Side-chain swaps in a nanobody against a RelE/ParE toxin

The surface this nanobody covers is built mostly from helices, with a short stretch of strand alongside, and it mixes leucines with polar and charged side chains. It belongs to a RelE/ParE family toxin of a type II toxin-antitoxin system from the Terrabacteria group. Every structure and every change in binding described here is computed rather than measured.

The target sequence is: MAKVHYSHIALKDLQDLSGYILDNWGEHVAQRVLKKITTDIRKLEQYPTLGADLGKIIDVPTDYRYIFSEKNYVFYRIRADSIHIIRVLNEQQDYMQQLFG

The starting nanobody is: AVQLQASGGGFVQPGGSLRLSCAASGFTFSLYAMGWFRQAPGKEREFVSAISWDGGSTYYADSVKGRFTISRDNSKNTVYLQMNSLRAEDTATYYCAASVVDLPGNPAESYYIYWGQGTQVTVSS

A model of the two together, with the target as the first chain:
């Protein structure tokens, strides 16, 4: 079973998201959204290829995959027996700039 | 300001028990997983236990499994570590820590962004 590893930047993405939701919709919504996102990420431990292959969608060569959860893209890549979470980006963000720019 | 105030440490004989508490302030406690780490003099800090933000999942290092119990009370912004059947090798400074993500197994220290000052546990005959 693969293990999930968060990059430092992905952890900051989640912390920023938590603060944004808390400020706009309160604690209950923040808990629900963050719990859903982290639960969906944990499914990658059992199903590493659950996310879409980003390299088949864009012109840039990449081994990134993504899942979509609670209006956020979770970008990750698979390494041996681990899942590396690269970024958690809102659907309104320019993920090409944030990932490659 | 974020604070994690650990307390409840002390001197205890082998086979004894202690209950550590860690009171949190300055952040929304219910959005954070909590963990306990420990560091003996001259050794690297090591994972002891972690609990998910709603208390639904708990994790333990093999060396403490069956002897230690982590719990939390979100109404009091406090995480606890009940330590039973204490041994000399449990002597260490115990630190509580907070993470924005629930992490399976023995999560790396880098996942924990807030750290307490620690409380000393000494197990000696």
């Amino acid at each position: 079973m693969a293990k999930v590893h968060y990059s430092h930047i992905a952890l900051k993405d989640l912390q920023d998201l938590s603060g944004y939701i808390l400020d706009n919709w309160g604690e209950h919504v923040a808990q629900r959204v963050l719990k859903k996102i982290t639960t969906d990420i944990r499914k990658l431990e059992q199903y590493p290829t659950l996310g879409a292959d980003l390299g088949k969608i864009i012109d840039v060569p990449t081994d990134y995959r993504y899942i979509f959860s609670e209006k956020n893209y979770v970008f990750y890549r698979i390494r041996a027996d681990s899942i590396h979470i690269i970024r958690v980006l809102n659907e309104q963000q320019d993920y090409m700039q944030q990932l490659f720019g | 300001a974020v604070q994690l105030q650990a307390s409840g440490g002390g001197f205890v004989q082998p086979g004894g028990s202690l209950r550590l508490s860690c009171a949190a302030s300055g952040f929304t406690f219910s959005l954070y997983a909590m963990g306990w780490f420990r560091q003996a003099p001259g050794k690297e800090r090591e994972f002891v236990s972690a609990i998910s933000w709603d208390g639904g999942s708990t994790y333990y290092a093999d060396s403490v499994k069956g002897r230690f119990t982590i719990s939390r009370d979100n109404s009091k912004n406090t995480v606890y570590l009940q330590m039973n059947s204490l041994r000399a090798e449990d002597t260490a400074t115990y630190y509580c820590a907070a993470s924005v993500v629930d992490l399976p197994g023995n999560p790396a220290e880098s996942y924990y962004i807030y750290w307490g000052q620690g409380t000393q546990v000494t197990v000696s005959s």

Numbering runs sequentially along each chain, with no antibody scheme. Each candidate is made from the best design so far, called the parent, and compared with it.

What does W53M do in CDR2, where the binder's tryptophan rests on target Leu34 and Lys35? Predicted binding is much stronger, and this candidate becomes the parent. Met53 lies against target Gln31 and Leu34, and binder Val100 also reaches Leu34. A slim, flexible side chain probably fits this helix better than a broad, rigid ring.

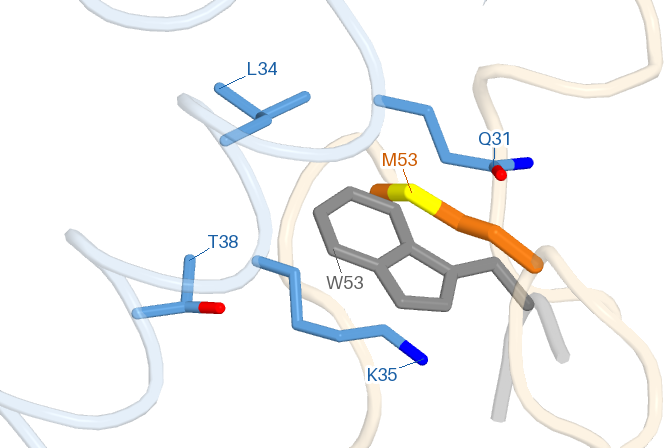
W53M beside target Gln31, Leu34 and Lys35, with the old side chain in gray, the new one in orange and target residues in blue. These views use one predicted model apiece and draw its polar contacts as dashes; a bond that most other predictions lack is treated as absent in the text.

How about Y111D in CDR3, replacing a tyrosine that touches target Val4 and Tyr6 and hydrogen-bonds to the Val4 backbone? The swap is expected to help and is carried forward. Asp111 only grazes target Tyr6 and Leu11, so the contacts do not explain the gain. The loop may simply settle more easily with a small polar residue here.

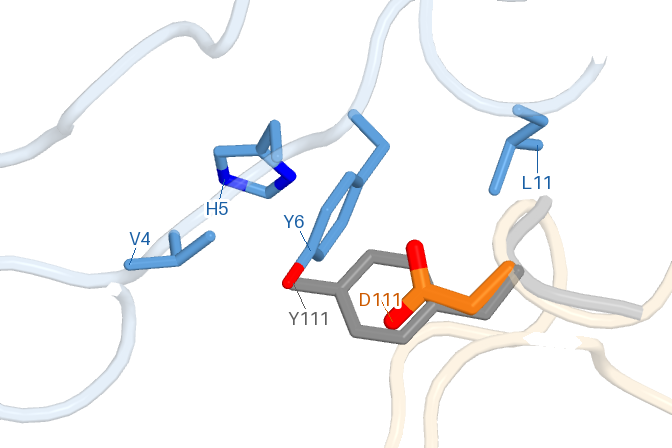
Y111D near target Val4, His5, Tyr6 and Leu11.

What happens with L31H in CDR1, where the leucine nestles against target Leu22, Ala30 and Gln31? It comes out far behind in the prediction. The nanobody adopts a different pose, with His31 hydrogen-bonding to target Glu27 and making a backbone hydrogen bond with Gln31. These polar links seem a poor trade for leucine's fit against a greasy patch.

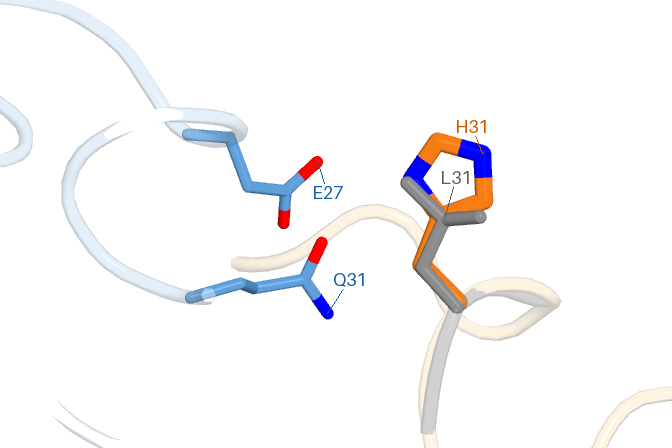
L31H with target Glu27 and Gln31, the old binder overlaid on the new pose.

Binder Asp102 shares a backbone hydrogen bond with target Thr38, and binder Ile113 touches target Leu11 and Gln15, so how does D102Q/I113Y fare? The pair is computed to be strongly unfavorable. Tyr113 adds target His8 and Lys12 to its neighbors, but Gln102 hardly reaches Thr38, and binder Met53 leaves target Leu34. Those losses may outweigh the wider reach, though neither swap is tested alone.

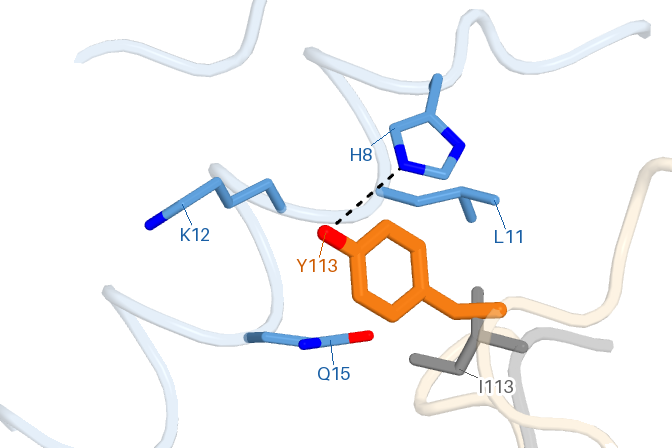
I113Y among target His8, Leu11, Lys12 and Gln15.

What does one extra carbon do in V100I, where the valine sits on target Leu14 and Gln15? It is predicted to be neutral, and the parent stays. Ile100 additionally touches target Leu11 and Leu34, while binder Asp102 gains a salt bridge to target Lys35. There appears to be room for the larger residue but little reward for filling it.

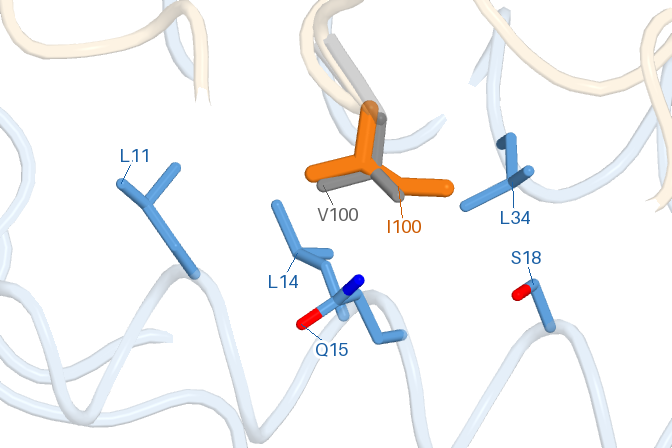
V100I with target Leu11, Leu14, Gln15 and Leu34.

And Y114T, at a CDR3 tyrosine that hydrogen-bonds to target Gln15? Predicted binding is much weaker. Thr114 makes no lasting contact, although binder Pro104 picks up a backbone hydrogen bond with target Arg42. Threonine also carries a hydroxyl, but is presumably too short to span the gap.

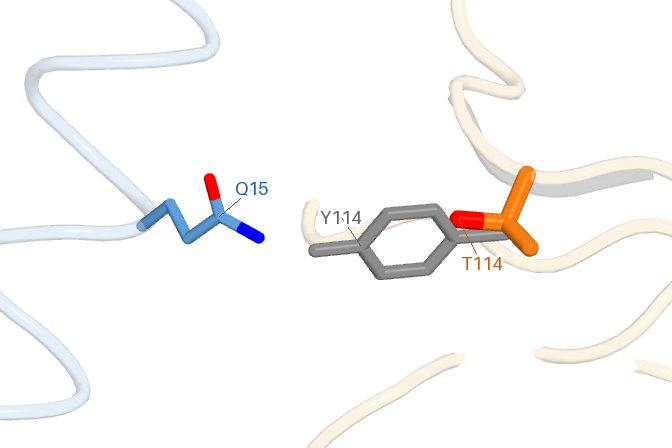
Y114T and target Gln15.

What comes of the two aromatic rings in T28F/M53Y, replacing a threonine on target Leu22 and a methionine on target Leu34? The combination is expected to hurt. Phe28 still meets Leu22, and Tyr53 lies on target Gln31 and Leu34. A poor fit for rings at position 53 would agree with the tryptophan result, but Phe28 could equally be responsible.

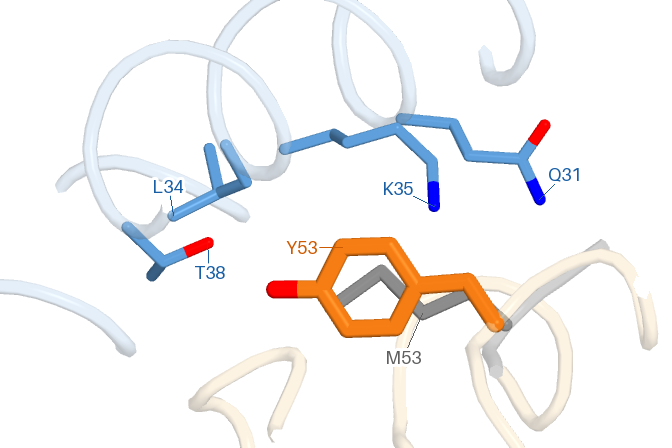
M53Y beside target Gln31, Leu34, Lys35 and Thr38.

How does L103E/P104L play out in CDR3, where the leucine only brushes target Thr39 and Arg42 and the proline skims Arg42? It comes out ahead in the prediction and becomes the parent. Glu103 settles against target Thr38, Thr39 and Arg42, with a hydrogen bond to Thr39 and backbone hydrogen bonds to the other two. Leu104 has no consistent partner.

Elsewhere, binder Leu31 trades target Gln31 for Ser18, and binder Met53 and Val101 gain packing. Binder Thr28 leaves target Leu22, and binder Asp54 loses its salt bridge to target Lys35. Closer seating of the loop on this polar stretch of helix plausibly explains the gain, and either swap could contribute.

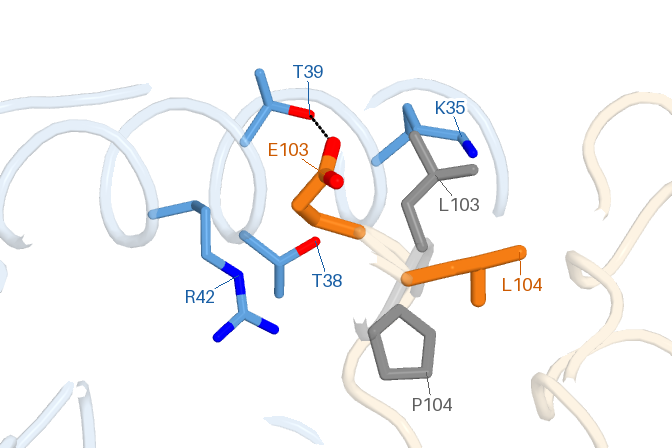
L103E/P104L along target Lys35, Thr38, Thr39 and Arg42.

Binder Pro107 has a backbone hydrogen bond with target Lys3, so what follows from P107E? The swap is predicted to be deleterious. Despite their opposite charges, Glu107 scarcely meets Lys3, and binder residues 103, 105 and 106 lose backbone hydrogen bonds to target Thr38 or Arg42. Proline's rigidity probably helps hold the loop in shape.

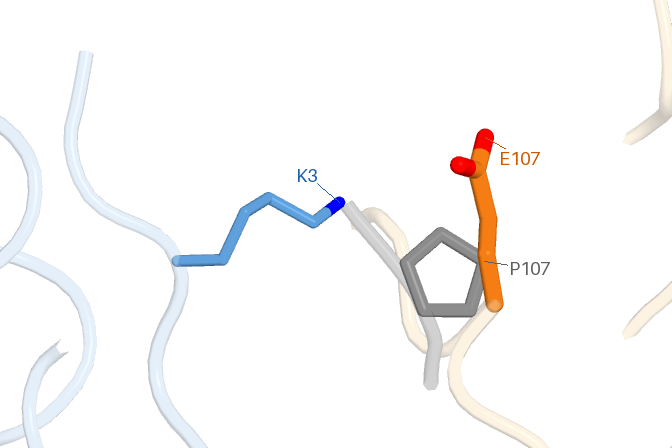
P107E and target Lys3.

What about V100I/S110Y, changing the valine on target Leu14 and Gln15 along with a serine that lightly touches target His5 and Leu11? This candidate falls far behind in the prediction. Ile100 adds target Leu34, and Tyr110 leans on His5 and hydrogen-bonds to it, but binder Asp102 loses its packing and backbone bond with target Lys35. Since V100I alone is computed to be neutral in an earlier parent, the bulky tyrosine is the likelier cause.

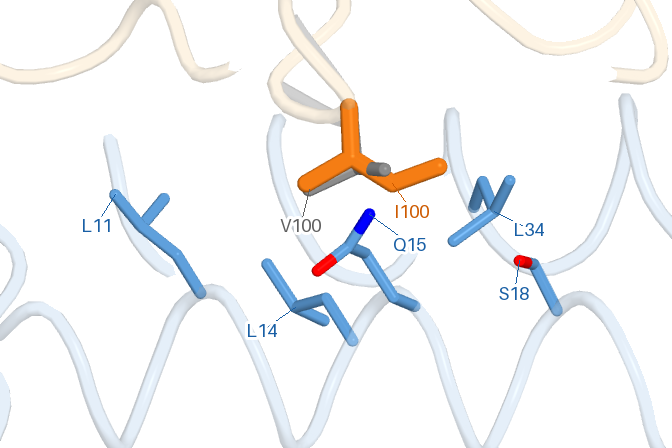
V100I among target Leu14, Gln15, Ser18 and Leu34.

What is the effect of D54L, at a CDR2 aspartate that now only grazes target Gln31? Predicted binding is weaker. Leu54 rests against Gln31, while binder Glu103 loses its hydrogen bond to target Thr39. A greasy side chain may be ill suited to this polar edge of the interface.

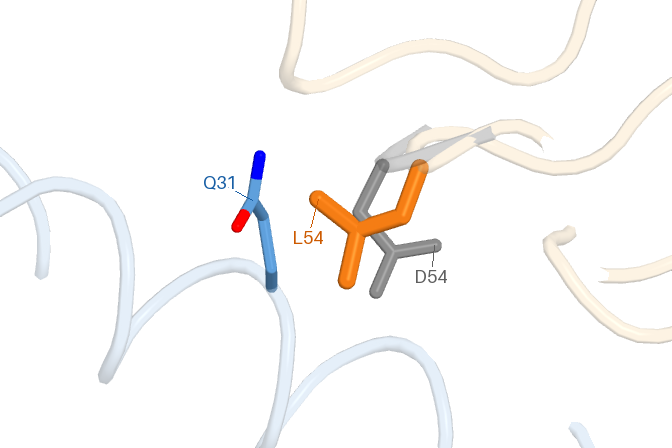
D54L next to target Gln31.

Where does Y32L/D111Y land, given that binder Tyr32 hydrogen-bonds to target Gln15 and binder Asp111 brushes target Tyr6, Leu11 and Arg42? It is computed to be highly unfavorable. The pose shifts, Leu32 finds no stable contact, and binder Met53 comes away from target Gln31 and Leu34, although Tyr111 regains its bond to the target's Val4 backbone. Both swaps may cost something, as one removes a Gln15 partner and the other reverses a predicted gain.

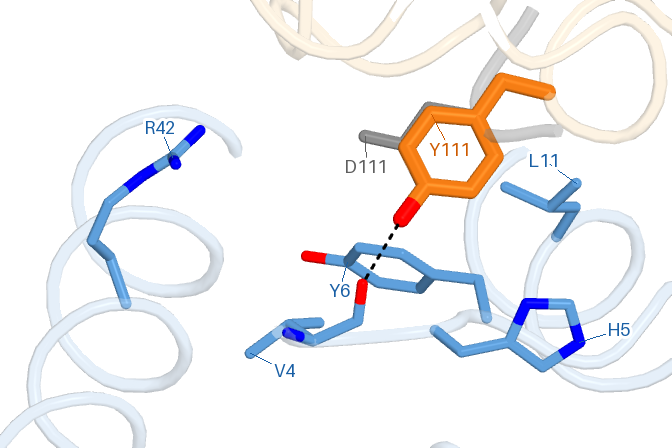
D111Y with target Val4, Tyr6, Leu11 and Arg42.

What if that same lightly engaged aspartate becomes methionine, in D111M? The swap is expected to hurt considerably. Met111 reaches target Leu11 and Leu14, but with the nanobody in a different pose. Together with the tyrosine results, this suggests that large, more hydrophobic residues at 111 interfere with how CDR3 sits.

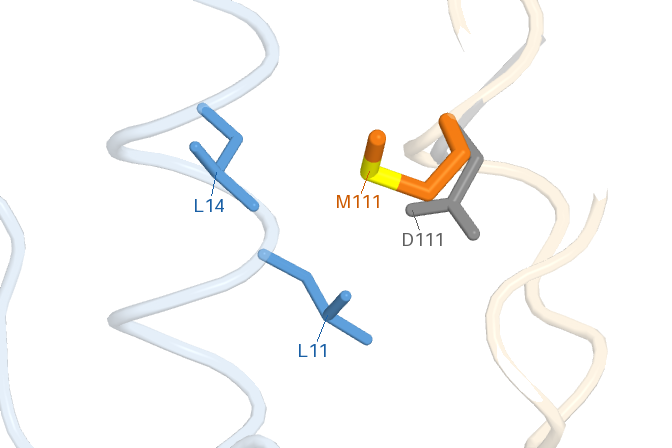
D111M with target Leu11 and Leu14, the old binder overlaid on the new pose.

How does N106L fare, when the asparagine touches and hydrogen-bonds to target Glu45 and has a backbone bond with target Arg42? It comes out behind in the prediction. Leu106 keeps the Arg42 bond but loses Glu45, and binder Asp102 and Glu103 lose backbone bonds with target Lys35 and Thr38, respectively. The amide, which leucine lacks, likely helps pin down the loop.

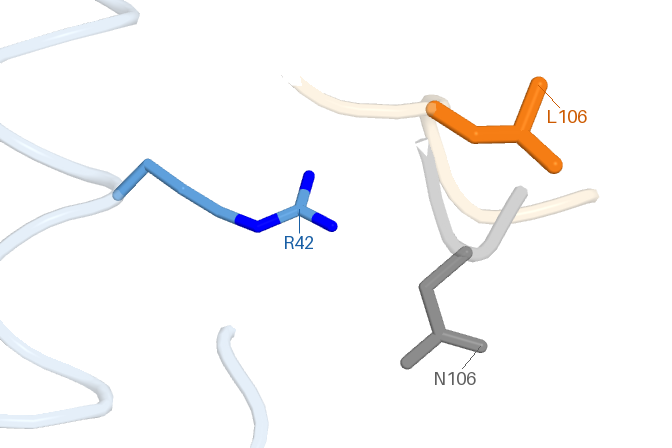
N106L with target Arg42, the old binder overlaid on the new pose.

What does L31G do to a position that lies against target Ser18, Leu22 and Ala30? It is predicted to be strongly deleterious. The pose changes, and Gly31 makes only glancing contact with target Gln31. As with histidine, the result suggests that leucine's nonpolar bulk helps set the nanobody's orientation.

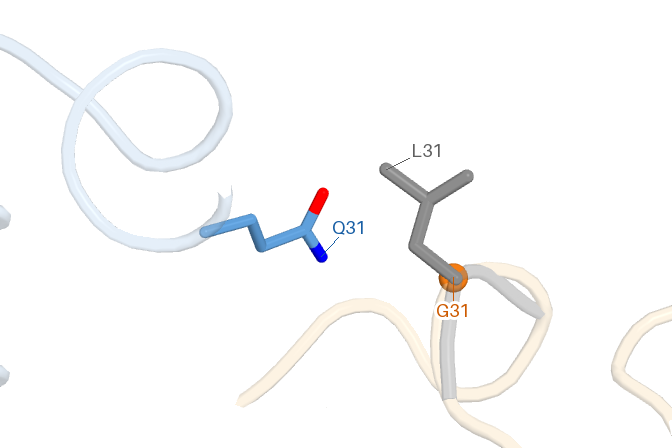
L31G with target Gln31, the old binder overlaid on the new pose.

And S30R/V101N, replacing a serine hydrogen-bonded to target Glu27 and a valine that touches target Tyr6 and Thr38? Predicted binding is far weaker. Arg30 keeps the serine's packing on Glu27 and backbone bond with target Gln31, but loses the Glu27 hydrogen bond. Asn101 retains only Tyr6, and binder Asp102 and Glu103 lose backbone bonds to the helix. An oversized residue at 30, a polar one at 101, or both could be the cause.

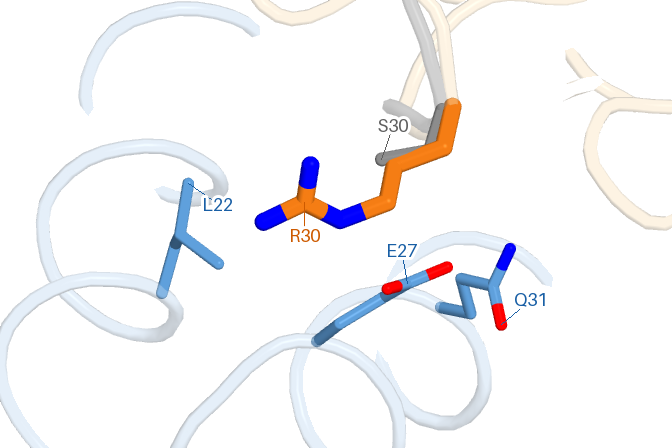
S30R near target Leu22, Glu27 and Gln31.

The best design of the series carries W53M/L103E/P104L/Y111D. Its predicted binding is much stronger than that of the start, and its interface is modelled with confidence.

Its sequence is: AVQLQASGGGFVQPGGSLRLSCAASGFTFSLYAMGWFRQAPGKEREFVSAISMDGGSTYYADSVKGRFTISRDNSKNTVYLQMNSLRAEDTATYYCAASVVDELGNPAESDYIYWGQGTQVTVSS

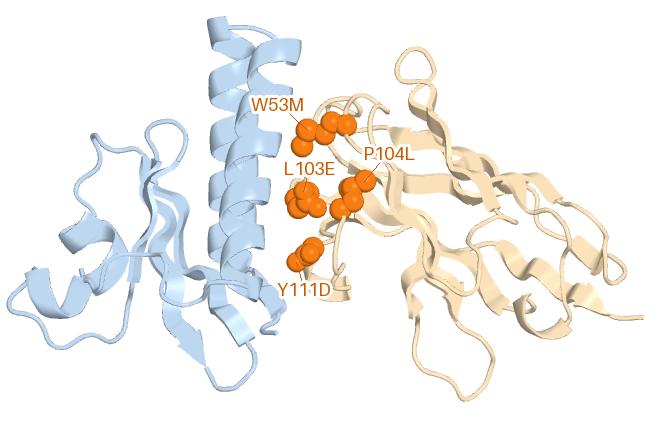
The whole final complex, with the target in pale blue, the binder in pale orange and the side chains of W53M/L103E/P104L/Y111D as orange spheres.

For this target, the predictions favor moderately sized nonpolar side chains on the greasy patches. The binder does best with leucine at 31 against target Leu22 and Ala30, flexible methionine at 53 on target Leu34, and valine or isoleucine at 100 on target Leu14. Binder Val101 spans target Tyr6 and Thr38, and binder Ile113 covers target Leu11, though neither is varied alone.

Around these, the predictions favor polar groups with suitable reach: binder Tyr114 and probably Tyr32 for target Gln15, binder Asn106 for target Glu45, and possibly binder Ser30 for target Glu27. They also favor a CDR3 that makes backbone hydrogen bonds along target Lys35, Thr38 and Arg42, with the binder's Glu103/Leu104 pair, proline at 107 and a small aspartate at 111. The swaps to avoid put bulk at 111 and probably 110, a large ring at 53, or leucine at 54 or 106, or take the leucine away from 31. An added local contact is generally not expected to pay when it disturbs the pose or the loop's backbone bonds.